The target is the phage protein Gp138 N-terminal domain-containing protein from Chitiniphilus eburneus.

Target sequence, possibly a single domain: MIGYDNRLIDAMLSGVLAALDGASNPAKVAIYPAPRPADGVPNAAPLVTVPLARPAGTVATGKLTLAPSADGLVLVEGDPAWCRICDGNDRLLLVADVAPQSAPGNAEIILNAERLYAGGAVRIVSGEIAPHG

Starting nanobody, numbered sequentially like the target: QVQLQESGGGLVQAGGSLRLSCAGSGRTLSDSDVAWFRQAPGKEREFVSSIKLSPGNAVYRDSVKGRFTIARDNAANAVYLQMNSLKPEDTAVYYCAAVSFSERRIYWGQGTQVTVSS

Predicted structure:
């Protein structure tokens, strides 16, 4: 088992952040219902896509803290479970778990709602990414 | 102040076609994901179709797939929903919504009525 110092982890996460900010449009989080496919390839459209700010987040102490810029417009009713974190050209960088604030578990992305309804709005309350579990 | 304006709704016989437009008045749609929703009286609002900034990223509700086509025209600052082979169950008020990434806001239109008679 390789252990990484936080300075190295921060350098790696700074690369992720730079990639998220690399397109002309802001990065985004596309959110999907269960199940999370093993290959991270969705079989349907996302329930909602939430835009991130520029910069898309901040890196410190071994974690990348995402900065949502606005609520997401919910397209499809459903219960969120996982997400794809993409740059502004929809190029995938990360796959992560999603949970509501009422039952966050170990999910990286926490929402202000349990069930999403078409035409509604949802907010990412927190999004924290670390390379180790 | 009008931000999004739907047009092209109306009364049509079953099997007919309509083209809805979602036009940005005083704002650009080229920075936005755009979606169409519909709501019939006494029913929940439902997703119809969406188009993302990236080419080829159109999505459709299963019940309209193959009959409806969404398209973006940046020169006209508009998104269109071509609705073919219309059925009475397509009767609803149709709304467009835009998620502007540059303005970081969601904009809604006022809606346009589509009525399909037999």
């Amino acid at each position: 088992m390789i252990g990484y110092d936080n300075r190295l982890i921060d350098a790696m996460l700074s690369g992720v952040l730079a990639a998220l900010d690399g397109a002309s449009n802001p990065a985004k989080v596309a959110i999907y219902p269960a199940p999370r496919p093993a290959d991270g390839v969705p079989n349907a459209a996302p329930l909602v896509t939430v835009p991130l700010a520029r910069p898309a987040g901040t890196v410190a102490t071994g974690k990348l803290t995402l900065a949502p810029s606005a609520d997401g417009l919910v397209l499809v009713e459903g219960d969120p479970a996982w997400c794809r974190i993409c740059d502004g050209n929809d190029r995938l960088l990360l796959v992560a778990d999603v949970a509501p604030q009422s039952a966050p578990g170990n999910a990286e992305i926490i929402l202000n709602a349990e069930r999403l309804y078409a035409g509604g709005a949802v907010r990412i309350v927190s999004g924290e990414i670390a390379p180790h579990g | 102040q009008v931000q999004l304006q739907e047009s092209g709704g109306g009364l049509v016989q079953a099997g007919g076609s309509l083209r809805l437009s979602c036009a940005g008045s005083g704002r650009t749609l080229s920075d936005s994901d755009v979606a169409w929703f519909r709501q019939a009286p006494g029913k929940e609002r439902e997703f119809v179709s969406s188009i993302k900034l990236s080419p080829g990223n159109a999505v459709y509700r299963d019940s309209v797939k193959g009959r409806f086509t969404i398209a973006r025209d940046n020169a006209a600052n508009a998104v269109y929903l071509q609705m073919n082979s219309l059925k009475p169950e397509d009767t609803a008020v149709y709304y467009c919504a835009a998620v502007s990434f540059s303005e970081r806001r969601i904009y809604w239109g006022q809606g346009t009525q589509v009525t399909v008679s037999s």

Every structure and change in binding described here is a prediction, not a measurement.

## T28I in CDR1

What happens with T28I, an edit to a binder threonine that has no steady contact with the target? The mutant is a far better predicted binder and becomes the baseline, the design on which further edits are made. I28 has no steady contact either, but in the binder's CDR2, K52 now packs against target D90 and forms a salt bridge with it, while S54 gains a backbone hydrogen bond to target K28. The effect is probably indirect, through loop shape or docking angle.

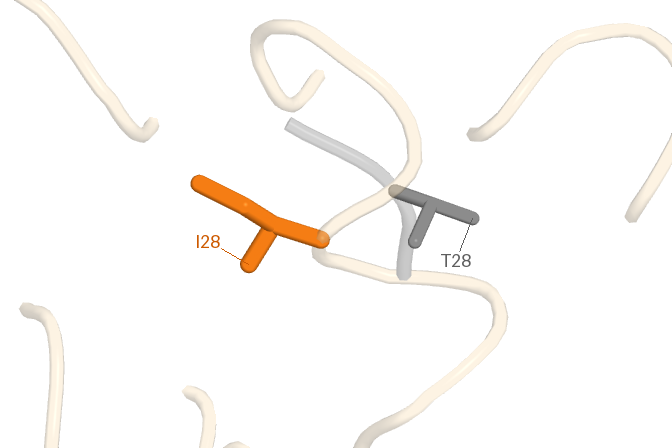
T28I, with the old binder laid onto the new pose, the old side chain gray and the new one orange; target residues, blue in other close-ups, are too distant to draw. Here and below, any dashes link polar atoms that lie close in one sampled model; a bond that most other predictions lack is treated as absent in the text.

## L53Q in CDR2

Binder L53 only grazes target N25, so how does the polar edit L53Q fare? It ranks far lower than the baseline. Q53 still grazes N25, but binder S54 loses its hydrogen bonds to target N89 and the G88 backbone, and binder P55 leaves N89. Leucine may help hold this loop in shape.

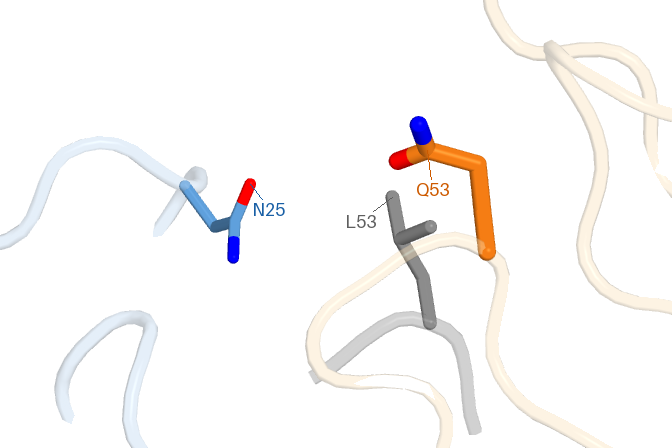
L53Q beside target N25.

## L53W in CDR2

What if L53W puts a large aromatic ring where leucine brushes target N25? This mutant is a poorer predicted binder. W53 does pack against N25, but binder K52 stops packing against target D90, and S54 loses its bonds to target G88 and N89. The extra bulk seems to displace its neighbours.

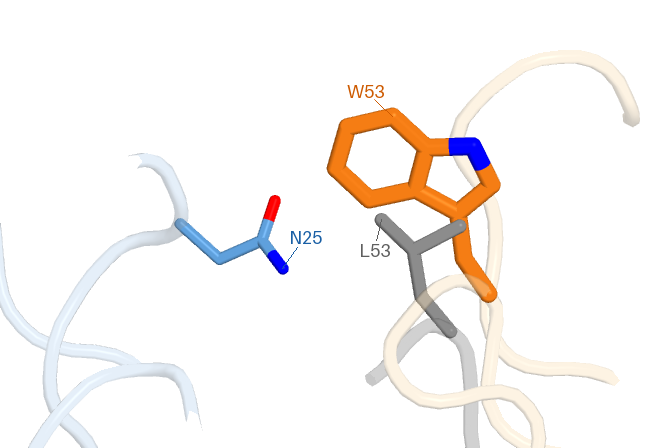
L53W beside target N25.

## A97V in CDR3

Binder A97 lies at the edge of contact with target L73; what does the larger side chain of A97V do? The edit is predicted to be deleterious. V97 packs against L73, but binder W108 no longer does, suggesting that the two compete for limited space.

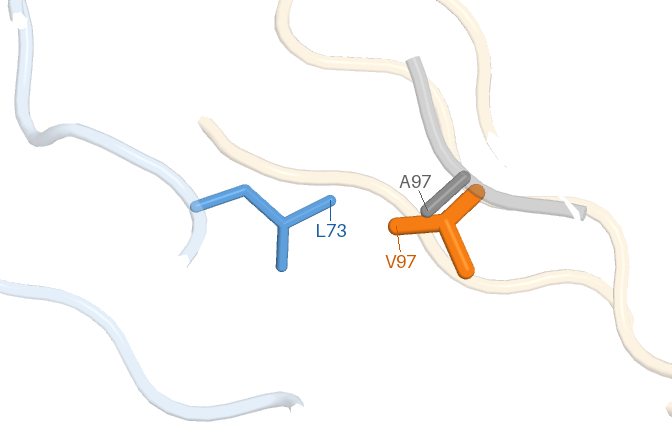
A97V next to target L73.

## L53N in CDR2

Can a short amide, through L53N, replace the leucine that skims target N25? The mutant ranks far lower. N53 has no steady contact, binder K52 loses its packing against target D90, and S54 loses hydrogen bonds to target K28 and G88. As with glutamine, a polar side chain may support the loop poorly.

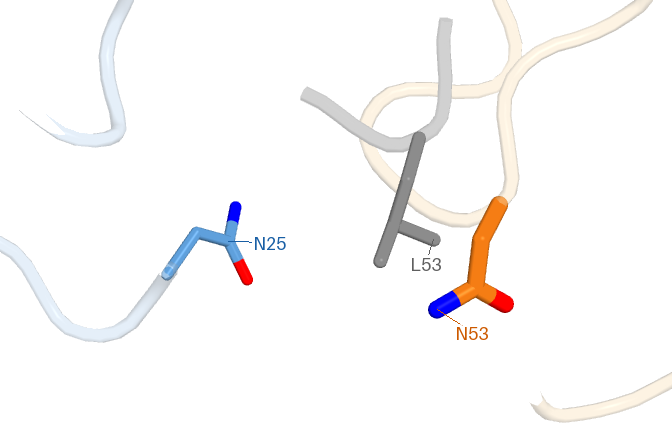
L53N with target N25.

## R105K in CDR3

Binder R105 just reaches target A70, so does R105K, which keeps the positive charge, matter? The edit is predicted to be neutral and is not carried forward. K105 has no steady contact, and the faint touch on A70 probably contributes little.

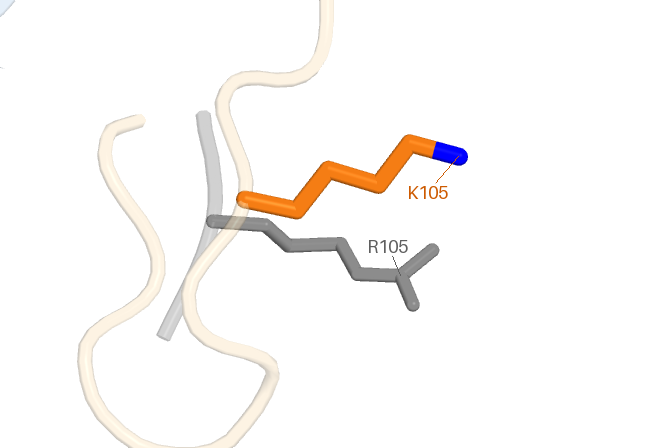
R105K, with no target residue near enough to draw.

## L53D in CDR2

What does L53D do by placing a negative charge where leucine grazes target N25? It gives a far poorer predicted binder. D53 has no steady contact, binder S54 loses its bonds to target G88 and N89, and P55 comes off target D90. Losing hydrophobic bulk again appears to unsettle the loop.

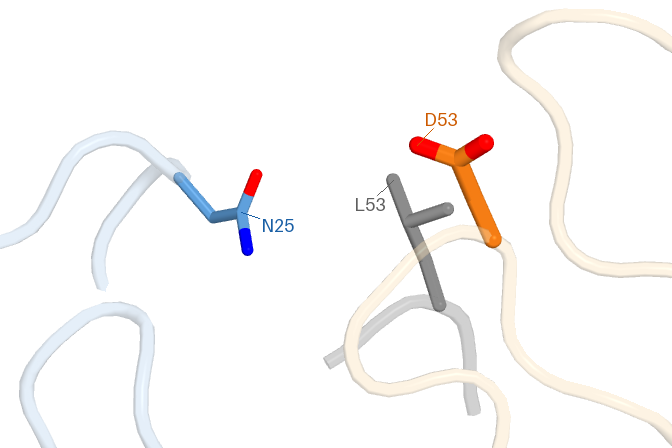
L53D with target N25.

## I106Y in CDR3

Binder I106 rests against target D71 and L73; how does I106Y suit that spot? The mutant ranks far lower, and its placement on the target is too uncertain to assign contacts. The ring may be too large for the space, though that is only a guess.

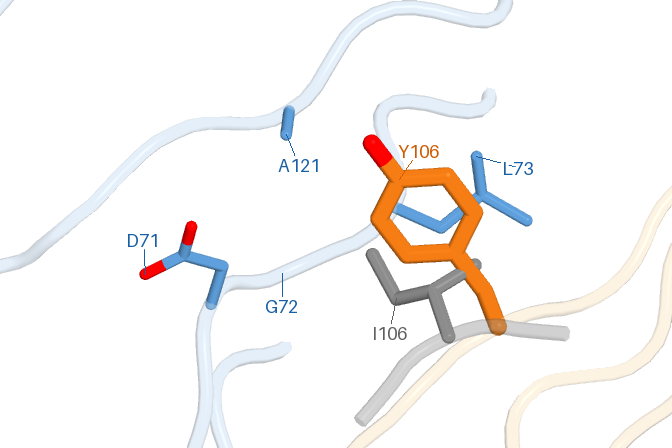
I106Y with target D71, G72, L73 and A121.

## F101I in CDR3

Binder F101 lies against target P51, so what follows when F101I swaps its ring for a branched chain? The edit is predicted to be strongly deleterious. I101 has no steady contact. Binder N57 gains a hydrogen bond to target D90, but binder R45, K52 and S54 lose contacts with target G119, D90 and G88, respectively. Aromatic rings stack well on proline, and that pairing may steady the whole pose.

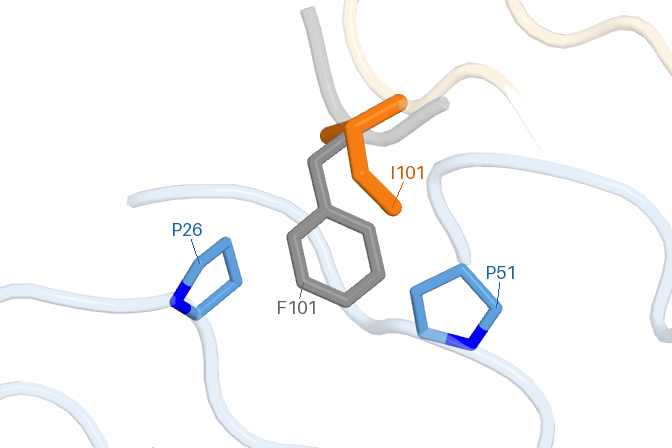
F101I with target P26 and P51.

## I106L in CDR3

I106L merely moves a branch in the side chain touching target D71 and L73; does that register? The mutant is a far poorer predicted binder. With no reliable pose, contacts cannot explain the drop, but isoleucine's particular shape may matter as well as its hydrophobicity.

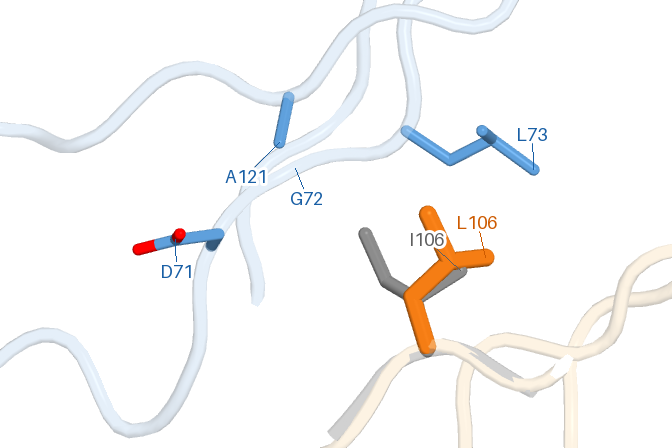
I106L laid onto the baseline pose, with target D71, G72, L73 and A121.

## A35P in CDR1

How does A35P play out, where the binder's alanine lightly touches target L73 and L75? It ranks far lower. P35 packs against L75, but binder K52 and P55 lose their packing against target D90 and N89, respectively. Proline restricts the backbone and lacks an amide hydrogen, so it may distort the strand that runs alongside CDR2.

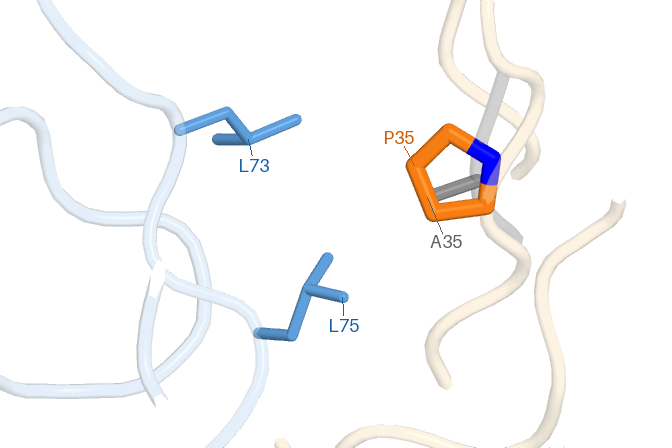
A35P near target L73 and L75.

## I106D in CDR3

What about I106D, which makes the residue resting on target D71 and L73 acidic? This edit is predicted to be strongly deleterious, and no trustworthy pose emerges. Aspartate could repel D71 and would suit L73 poorly, but since tyrosine and leucine also rank far lower, losing isoleucine's fit is the simpler inference.

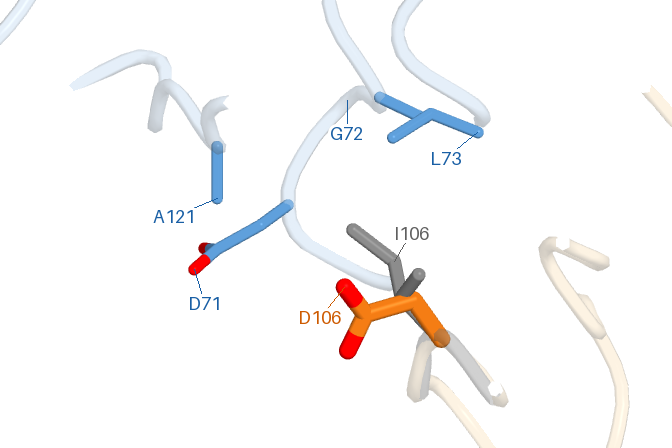
I106D laid onto the baseline pose, with target D71, G72, L73 and A121.

## S54N in CDR2

Binder S54 touches target N25 and hydrogen-bonds to K28, N89 and the G88 backbone; can S54N do the same job? The result is a far poorer predicted binder. N54 keeps the N25 contact and the backbone bond to K28 but loses the other bonds, and binder K52 stops packing against target D90. Serine's short hydroxyl probably fits where a longer amide cannot.

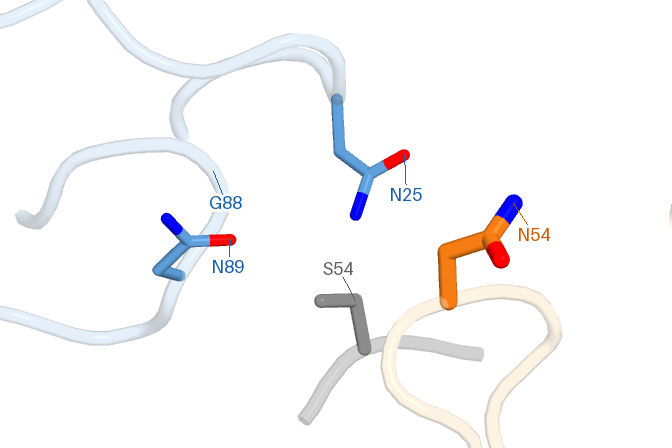
S54N with target N25, G88 and N89.

## L53Y in CDR2

Where does L53Y land, with tyrosine replacing the leucine that brushes target N25? It ranks lower than the baseline. Y53 packs against N25, but binder S54 loses its bond to target G88, and P55 leaves target N89. Both aromatics cost less than glutamine, asparagine or aspartate, suggesting that the loop favors a hydrophobic residue of leucine's size.

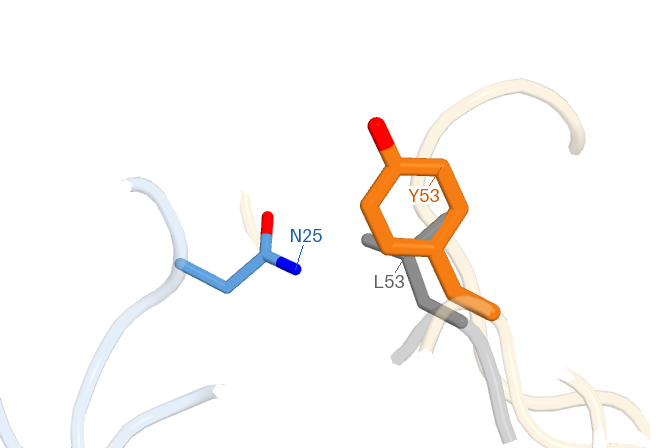
L53Y beside target N25.

## P55G in CDR2

Binder P55 sits against target N89 and D90, so what comes of the flexibility added by P55G? The edit is predicted to be strongly deleterious. G55 has no steady contact, and binder S54 loses its bonds to target K28 and N89, although binder I106 picks up target A121. Proline likely supplies both a packing surface and a stiff turn.

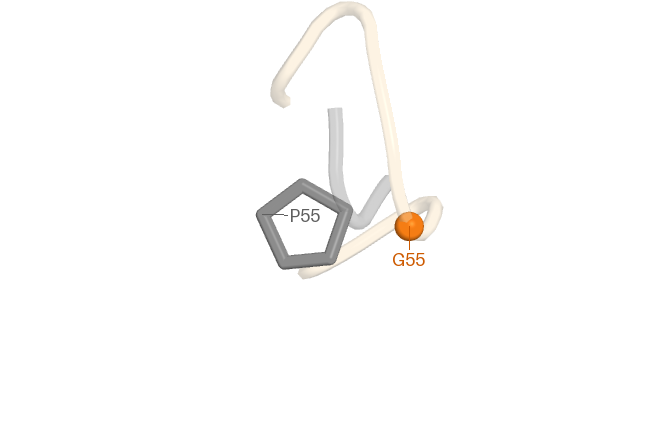
P55G, with the old binder laid onto the new pose and no target residue near enough to draw.

## V99Q in CDR3

Binder V99 packs against target L73; what happens when V99Q makes it longer and polar? The mutant ranks higher and becomes the baseline, keeping T28I. Q99 still packs against L73, adds target G72, and hydrogen-bonds to the backbone of target T49, D71 and L73. Its methylene groups seem to preserve the hydrophobic contact while its amide reaches available backbone partners.

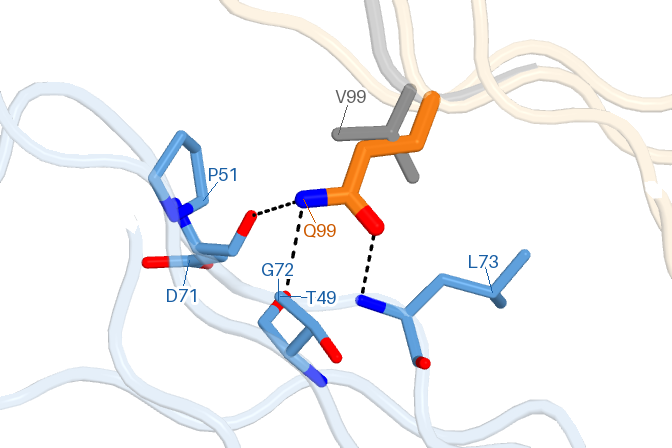
V99Q with target T49, P51, D71, G72 and L73.

## F101R in CDR3

On this baseline, how does F101R do in place of the ring lying against target P51? The mutant is a far poorer predicted binder. R101 hydrogen-bonds to target N25 but sits near the positive charge of target K28. Binder Q99 loses target T49 and G72, and binder R45 loses its bond to the target A118 backbone. Repulsion may contribute, but the missing ring is the likely cause shared with F101I.

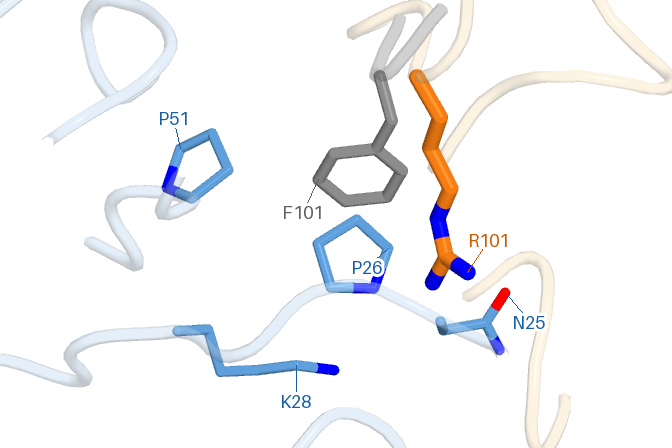
F101R with target N25, P26, K28 and P51.

## V59M in CDR2

Binder V59 touches target A45; does lengthening it with V59M change anything? The mutant ranks about the same, so the baseline keeps valine. M59 makes the same contact, suggesting some tolerance for size here.

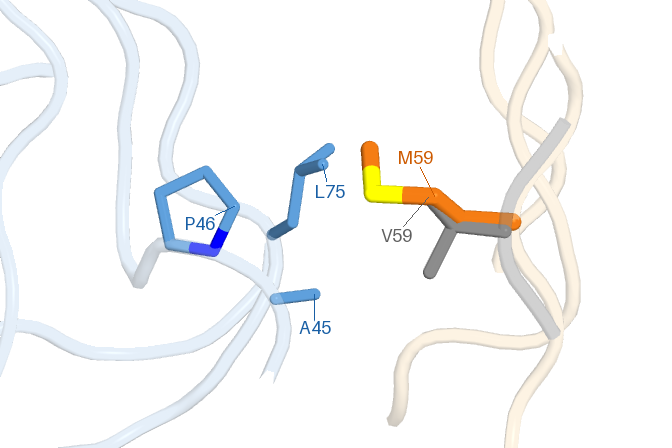
V59M with target A45, P46 and L75.

## What this target wants

The best design overall carries T28I and V99Q and is a far better predicted binder than the starting nanobody.

Final sequence: QVQLQESGGGLVQAGGSLRLSCAGSGRILSDSDVAWFRQAPGKEREFVSSIKLSPGNAVYRDSVKGRFTIARDNAANAVYLQMNSLKPEDTAVYYCAAQSFSERRIYWGQGTQVTVSS

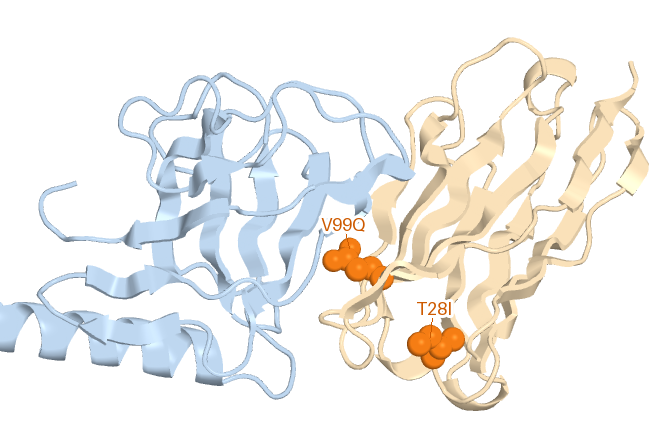
The final complex, with the target pale blue, the binder pale orange and the side chains changed by T28I and V99Q as orange spheres.

The predictions favor a binder that covers the hydrophobic patch around target L73 and L75 with framework aromatics F37, F47 and W108, while binder R45 hydrogen-bonds to the backbone of target A118 and G119. In CDR3, they favor isoleucine at 106 against target D71 and L73, phenylalanine at 101 against target P51, and glutamine at 99 to combine packing with bonds to the target backbone.

At the polar patch formed by target K28 and G88 to D90, the preferred CDR2 offers a positive charge at 52, a small hydroxyl at 54 and a rigid proline at 55. Binder L53 and I28 appear to support this arrangement despite making little or no contact themselves.

The predictions argue against polar or aromatic residues at binder position 53, proline at 35, extra bulk at 97, losing the ring at 101, and even a conservative swap at 106. An added contact tends to be predicted to help only when the existing ones survive it.